Nanobody design against a plasmid stabilization protein

The target was a plasmid stabilization protein from unclassified Euryarchaeota, or possibly one domain of it.

Target sequence: MGPRAVAAEKALQPKQRKKLEWWIARLKQDAFAGDQIPKALIPPQLATRSGLPAPIANAWRFELPLAHRGVYTVQSTPGIGAVVLILEILSHKDYDRLFGYG

Starting nanobody, numbered sequentially along the chain: QVQLVESGGGVVQPGRSLRLSCAASGSISSINEMGWYRQAPGKQRELVASIRTGDGSTNYADSVKGRFTISRDNSKNTMYLQMNSLKPEDTAVYYCYAQNLYGEPGGPLVLILYWGQGTQVTVSS

The predicted pose of the binder on its target:
Amino acid sequence: MGPRAVAAEKALQPKQRKKLEWWIARLKQDAFAGDQIPKALIPPQLATRSGLPAPIANAWRFELPLAHRGVYTVQSTPGIGAVVLILEILSHKDYDRLFGYG
Amino acid sequence: QVQLVESGGGVVQPGRSLRLSCAASGSISSINEMGWYRQAPGKQRELVASIRTGDGSTNYADSVKGRFTISRDNSKNTMYLQMNSLKPEDTAVYYCYAQNLYGEPGGPLVLILYWGQGTQVTVSS
Repeated sequence: MGPRAVAAEKALQPKQRKKLEWWIARLKQDAFAGDQIPKALIPPQLATRSGLPAPIANAWRFELPLAHRGVYTVQSTPGIGAVVLILEILSHKDYDRLFGYG
Repeated sequence: QVQLVESGGGVVQPGRSLRLSCAASGSISSINEMGWYRQAPGKQRELVASIRTGDGSTNYADSVKGRFTISRDNSKNTMYLQMNSLKPEDTAVYYCYAQNLYGEPGGPLVLILYWGQGTQVTVSS
């Protein structure tokens, strides 16, 4: 397995994992609880890194300890409830690189 | 995909008990958590209780600890919520949910939620 979010999740420190579990619980209550990323700032690479069709129309982020960030999108699928796709869990440095800040 | 059928709601007096059931069918082998949310009029939906299918660990809202018990019948793919010592503040629509949280190779972490239609619980004298 080499998916970026899955691999990053396995490498989290205990306090980051506990906060991620908190965020997953929060997203079950409200899928849009994260901070919405302005559409113009969503890099095209976000979709291709995750194996999704580009472009991703809407994305959100949330913070984790040690300056990590989760990036996710939400899909509505007929016959299924909301589907939350956590696309990336990134250090501050890797986030800045992906989003073009550094 | 996954279908959830709830039963067991009703109107009861304070101090009495109810048992809610939630039967899961369909592609249920991937479900890693089940539980109950409730929503009272004018309030946000809140977690009541959850149970993980793997290790059976449970979680409860503080307001129901010691009064409510969640359990699962492994052979029937049915989850139960035993609600004892019911109070008027427990009045709500109770929603069963099932969760699939997984990671695909080369892809994201995926959170899929399935919900039942809700069953009304009313605690009133």

All structures and binding effects here were computed, and none was measured experimentally.

1. The first candidate carried L111V, in the binder's CDR3, and was a poorer predicted binder than the start. L111 had rested against the target's helix residue K28 and strand residue V84, with backbone hydrogen bonding to V84. Valine touched target I24 and I86 instead, the pose moved, and binder Y97 settled against K28. The shorter, beta-branched side chain probably could not fit between helix and strand as leucine had.

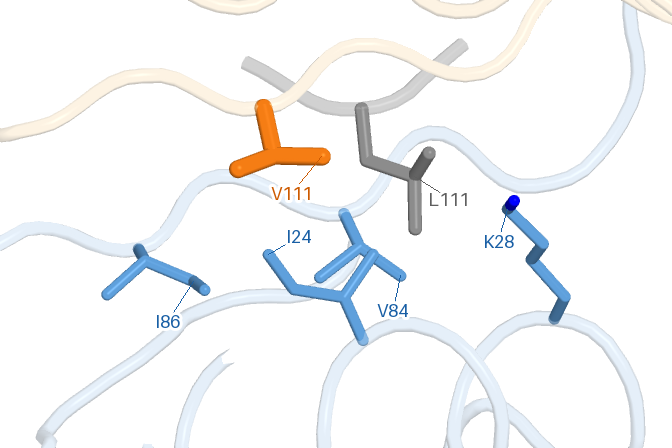
L111V near target I24, K28, V84 and I86, with the old side chain in gray, the new one in orange and target residues in blue. Dashes in these pictures mark polar contacts in a single prediction; the description keeps to bonds found in a majority of the models.

2. With Q99E, G103E and P105G together in CDR3 of the starting design, the modelled interaction got weaker. At position 99, a hydrogen bond to target K28 became a salt bridge with added packing. However, E103 put negative charge near target E9, and binder L109 lost its contact with that residue. Position 105 had no consistent contact either way. Repulsion may have outweighed the salt bridge, though the replacements were not separated.

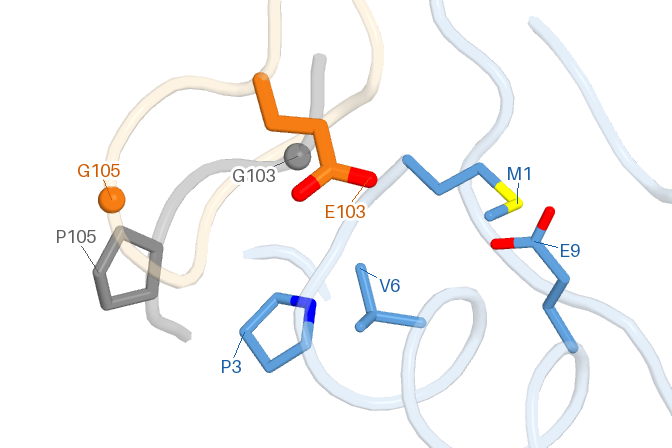
G103E and P105G with target M1, P3, V6 and E9.

3. G103I alone gave a poorer predicted binder. Glycine had only grazed V6, in a helix near the target's N-terminus, and the isoleucine variant could not be placed reliably. A bulky side chain may have crowded the loop or restricted a bend that glycine allowed.

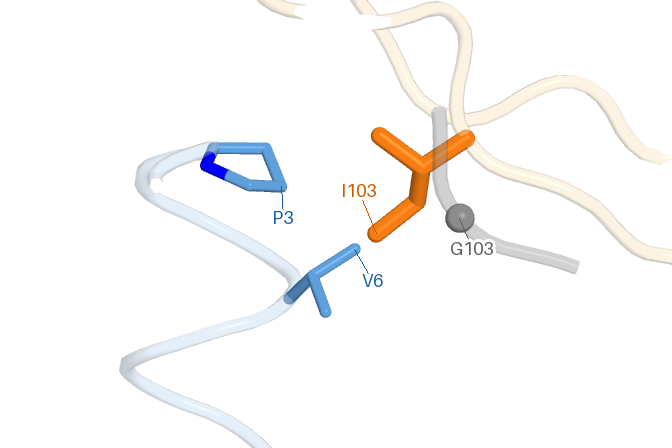
G103I laid onto the earlier design's pose, beside target P3 and V6.

4. Replacement L101E, also in CDR3, made the modelled interaction much weaker. Leucine had lain against the target's helix residue I24, whereas the variant had no dependable binding pose. Placing a carboxylate against that hydrophobic side chain would likely cost both nonpolar contact and hydration.

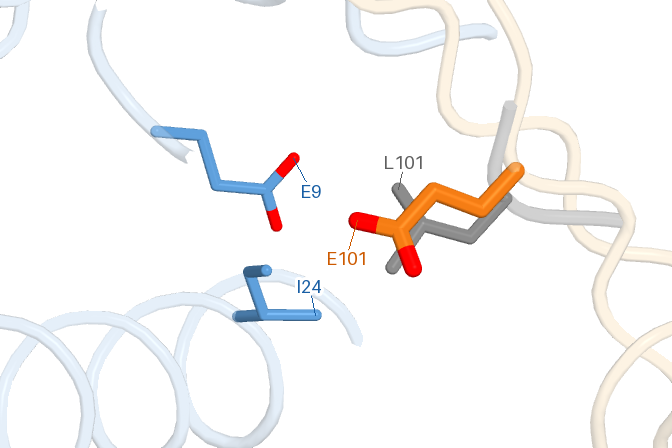
L101E with target E9 and I24.

5. Combining Y97F, P105E and Y114N in CDR3 produced a much poorer predicted binder. Y97 had only brushed target K28, P105 had made no lasting contact, and Y114 had leaned on target I80. The replacements removed a hydroxyl, added a charge and took away an aromatic ring. The resulting pose was too uncertain to show which mattered.

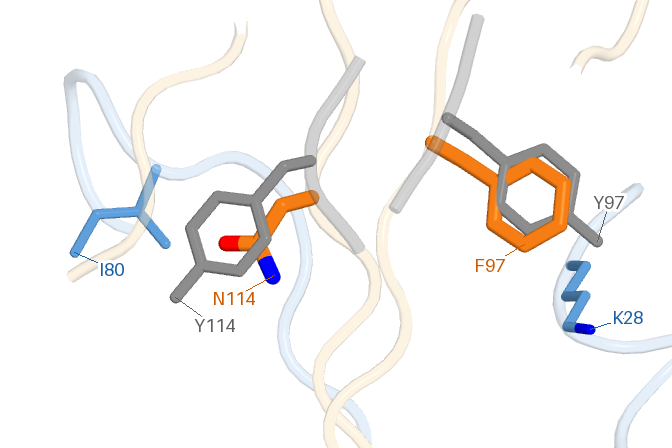
Y97F and Y114N with target K28 and I80.

6. The modelled interaction weakened with G103A. Alanine made closer contact with target V6 than glycine had, but binder L109 lost its packing against target A5, V6 and E9. Even a methyl group seemed to disturb a more useful neighbour. Together with the isoleucine result, this suggested that the loop fitted best with no side chain here.

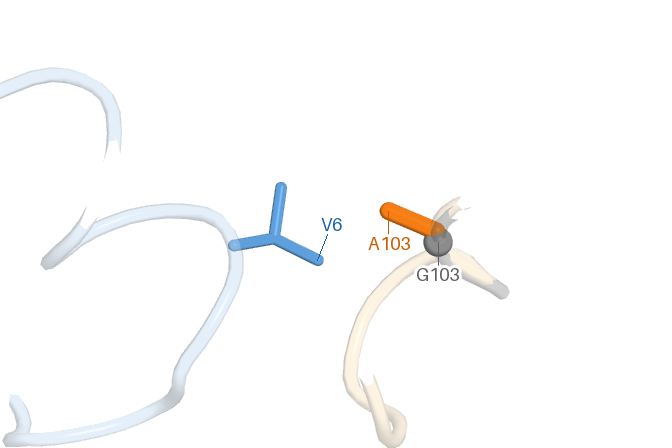
G103A beside target V6.

7. The L109D candidate was a much poorer predicted binder. This CDR3 leucine had touched target helix residues A5, V6 and E9 and strand residue I86, while its backbone hydrogen-bonded to that of I86. No reliable pose emerged with aspartate. A short, acidic side chain was presumably ill suited to a largely hydrophobic site that already held the negative charge of E9.

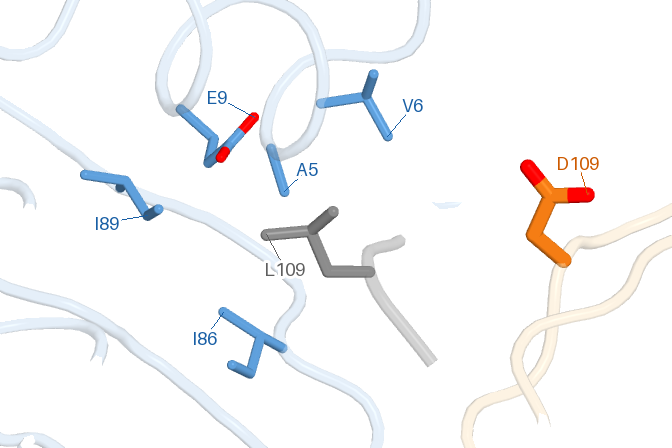
L109D laid onto the earlier design's pose, among target A5, V6, E9, I86 and I89.

8. G106Y, L113R and Y114F, made together in CDR3, left the modelled interaction far weaker. G106 had skimmed target G2 and P3, L113 had packed against target K28, and Y114 had contacted target I80. The variant's placement was uncertain. Tyrosine may have crowded the target's N-terminus, or arginine may have repelled K28, but neither was tested alone.

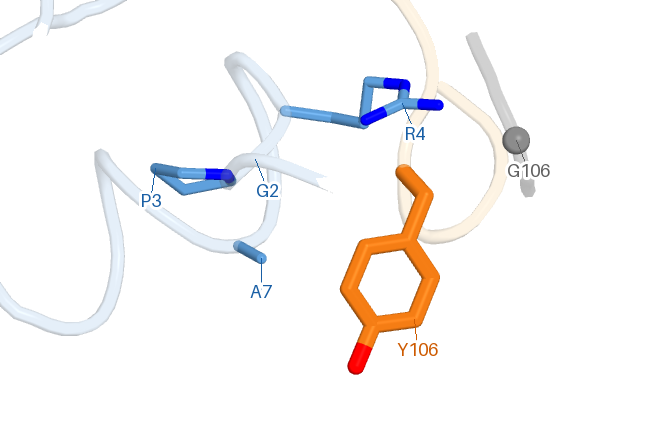
G106Y near target G2, P3, R4 and A7.

9. Removing a side chain with L113G made for a poorer predicted binder. Leucine's contact with target K28 disappeared, as did the backbone hydrogen bond between the binder's framework residue R45 and target Q29. Binder W115 touched Q29 instead. Lysine has a long hydrocarbon stem, and covering it with leucine probably helped hold the binder against this helix.

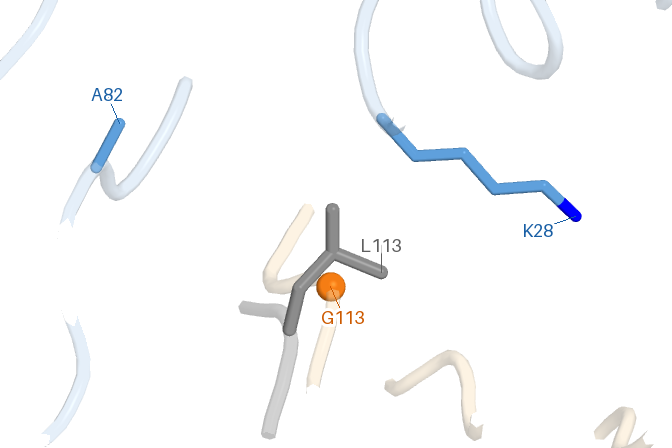
L113G with target K28 and A82.

10. With E104I in CDR3, the modelled interaction got stronger, and this candidate replaced the start as the best design so far. Both glutamate and isoleucine made only glancing contact with target V6, so the contacts did not explain the gain. Removing negative charge from a loop that passed near target E9 was one possible reason.

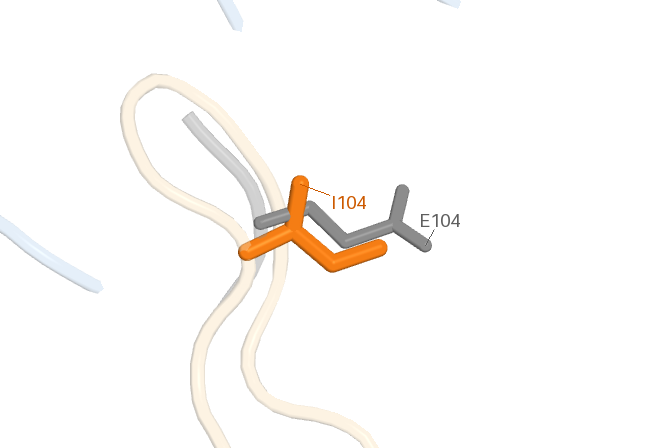
E104I, with no target residue close enough to be drawn.

11. Y114R, added to the E104I design, gave a much poorer predicted binder. Arginine still lay against target I80, as tyrosine had, while the binder's framework residue Y37 lost contact with target K28. These small differences hardly accounted for so large a drop. The aromatic ring may have supported the base of CDR3, or the added positive charge may have been unfavorable.

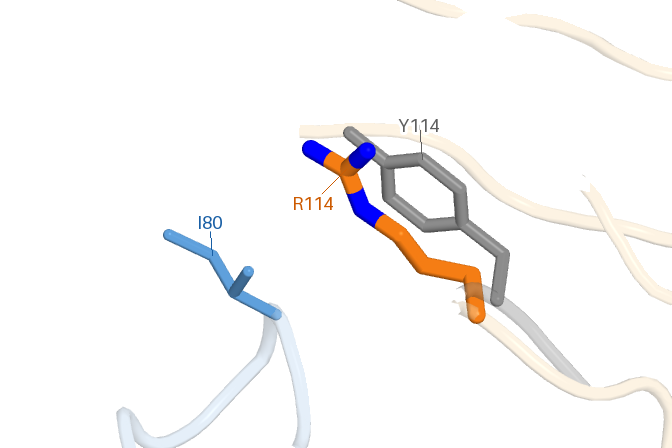
Y114R beside target I80.

12. S30R and M34V in CDR1, together with I112E in CDR3, strengthened the modelled interaction. All three joined E104I in the best design so far. Positions 30 and 34 made no consistent target contact before or after, and E112 kept isoleucine's packing against target strand residue V83. Binder G106 gained a backbone hydrogen bond to target loop residue R4, and the backbone of binder L113 paired with that of target A82. The longer pairing along the strand may have helped, but no single replacement could be credited.

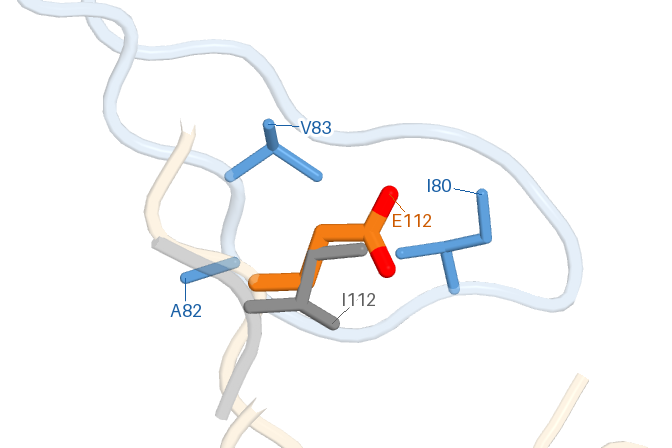
I112E with target I80, A82 and V83.

13. A candidate adding E33P in CDR1 and L111F and L113M in CDR3 was a far poorer predicted binder than candidate 12. All three original residues had engaged target K28, E33 through a salt bridge and the leucines through packing. The leucines had also paired with the target backbone at V84 and A82. No trustworthy pose remained. Loss of the charge partner, the bulk of phenylalanine or the flexibility of methionine could each have contributed.

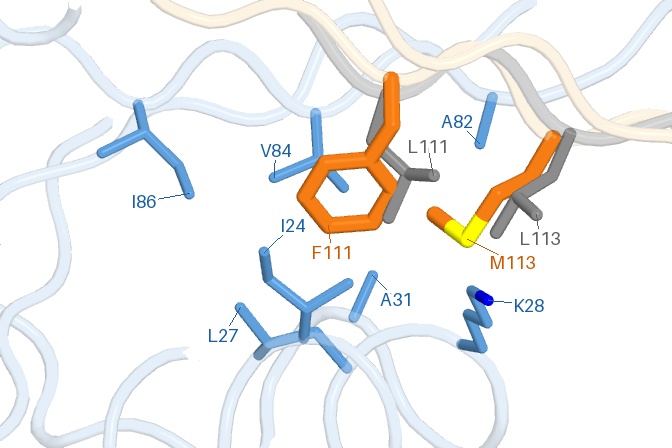
L111F and L113M among target I24, L27, K28, A82, V84 and I86.

14. Adding Q99S to candidate 12 yielded a better predicted binder, which became the best design so far. Glutamine had hydrogen-bonded to target K28, while serine scarcely reached it. Binder Q1 also lost contact with target G79, and binder Y114 with target I80. The contacts therefore did not explain the improvement, although a smaller residue may have left more room for the other side chains around K28.

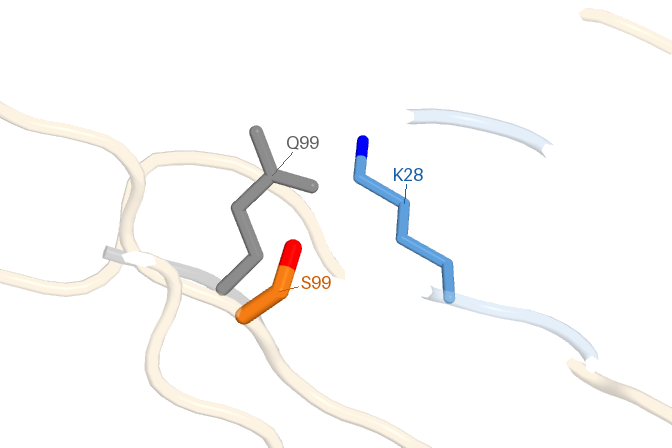
Q99S beside target K28.

15. The modelled interaction became weaker when L113S was added to candidate 14. Serine kept the backbone pairing with target A82 but gave up the packing against target K28. As with glycine at this position, binder R45 lost its hydrogen bond to target Q29. New contacts from binder Y97 to target K28 and from binder L111 to target L27 evidently did not compensate, suggesting that leucine's side chain mattered beyond the backbone pairing.

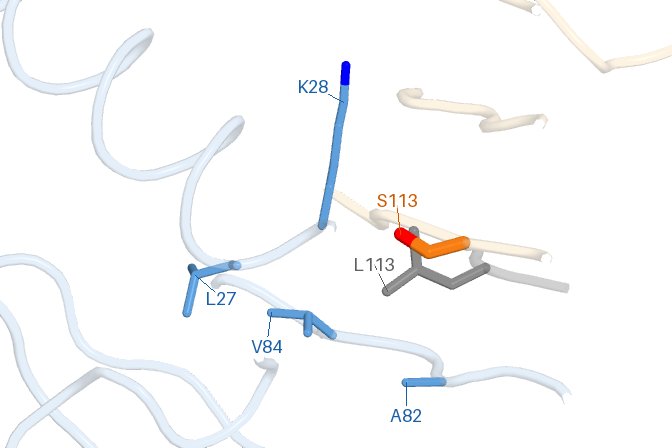
L113S with target L27, K28, A82 and V84.

16. G106E, L111R and E112D, all in CDR3, turned candidate 14 into a much poorer predicted binder. G106 had hydrogen-bonded to target R4, L111 had contacted target K28 and V84, and E112 had rested on target V83. The variant could not be positioned with confidence. Arginine in a hydrophobic site beside a lysine was a plausible cause, though losing glycine or shortening residue 112 could also have hurt.

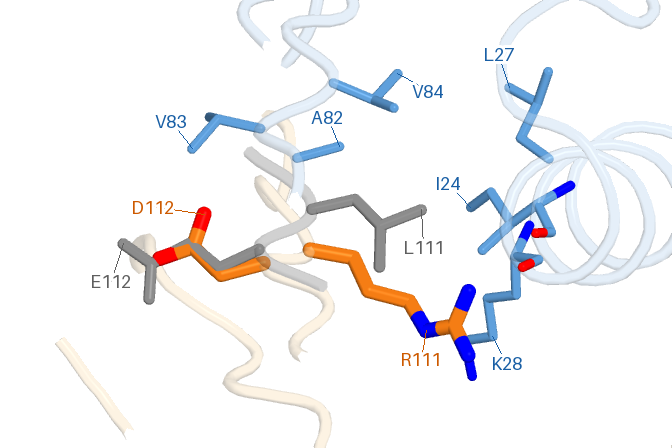
L111R and E112D laid onto the earlier design's pose, among target I24, L27, K28, A82, V83 and V84.

The best design overall was candidate 14, carrying S30R, M34V, Q99S, E104I and I112E. It was a much better predicted binder than the start, with a confidently modelled interface.

Final sequence: QVQLVESGGGVVQPGRSLRLSCAASGSISRINEVGWYRQAPGKQRELVASIRTGDGSTNYADSVKGRFTISRDNSKNTMYLQMNSLKPEDTAVYYCYASNLYGIPGGPLVLELYWGQGTQVTVSS

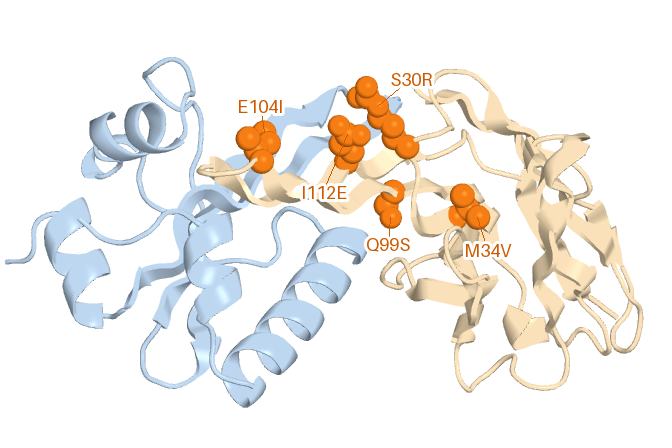
The final complex, with the target in pale blue, the binder in pale orange and side chains that differ from the start as orange spheres.

The predictions favored a CDR3 running alongside the target's strand, with binder L109, L111 and L113 pairing through their backbones with target I86, V84 and A82. Leucine suited all three positions, with L109 covering target V6, E9 and I86, and L111 and L113 lying against target K28. Binder L101 supplied another favored hydrophobic contact, on target I24. Binder P108, V110 and E112 rested on target L87, L85 and V83, and position 112 tolerated an acid.

Around this core, binder E33 formed a salt bridge with target K28, binder Y37 and R45 met target Q29, and binder W115 covered target G81 and A82. Binder G106 and G107 made backbone hydrogen bonds with target R4 and V6. These contacts were retained or acquired without being tested individually.

The predictions also favored glycine at binder position 103, serine over glutamine at 99, isoleucine over glutamate at 104 and tyrosine over arginine at 114. They argued against acids at 101 and 109, smaller side chains at 111 and 113 and, less certainly, negative charge close to target E9.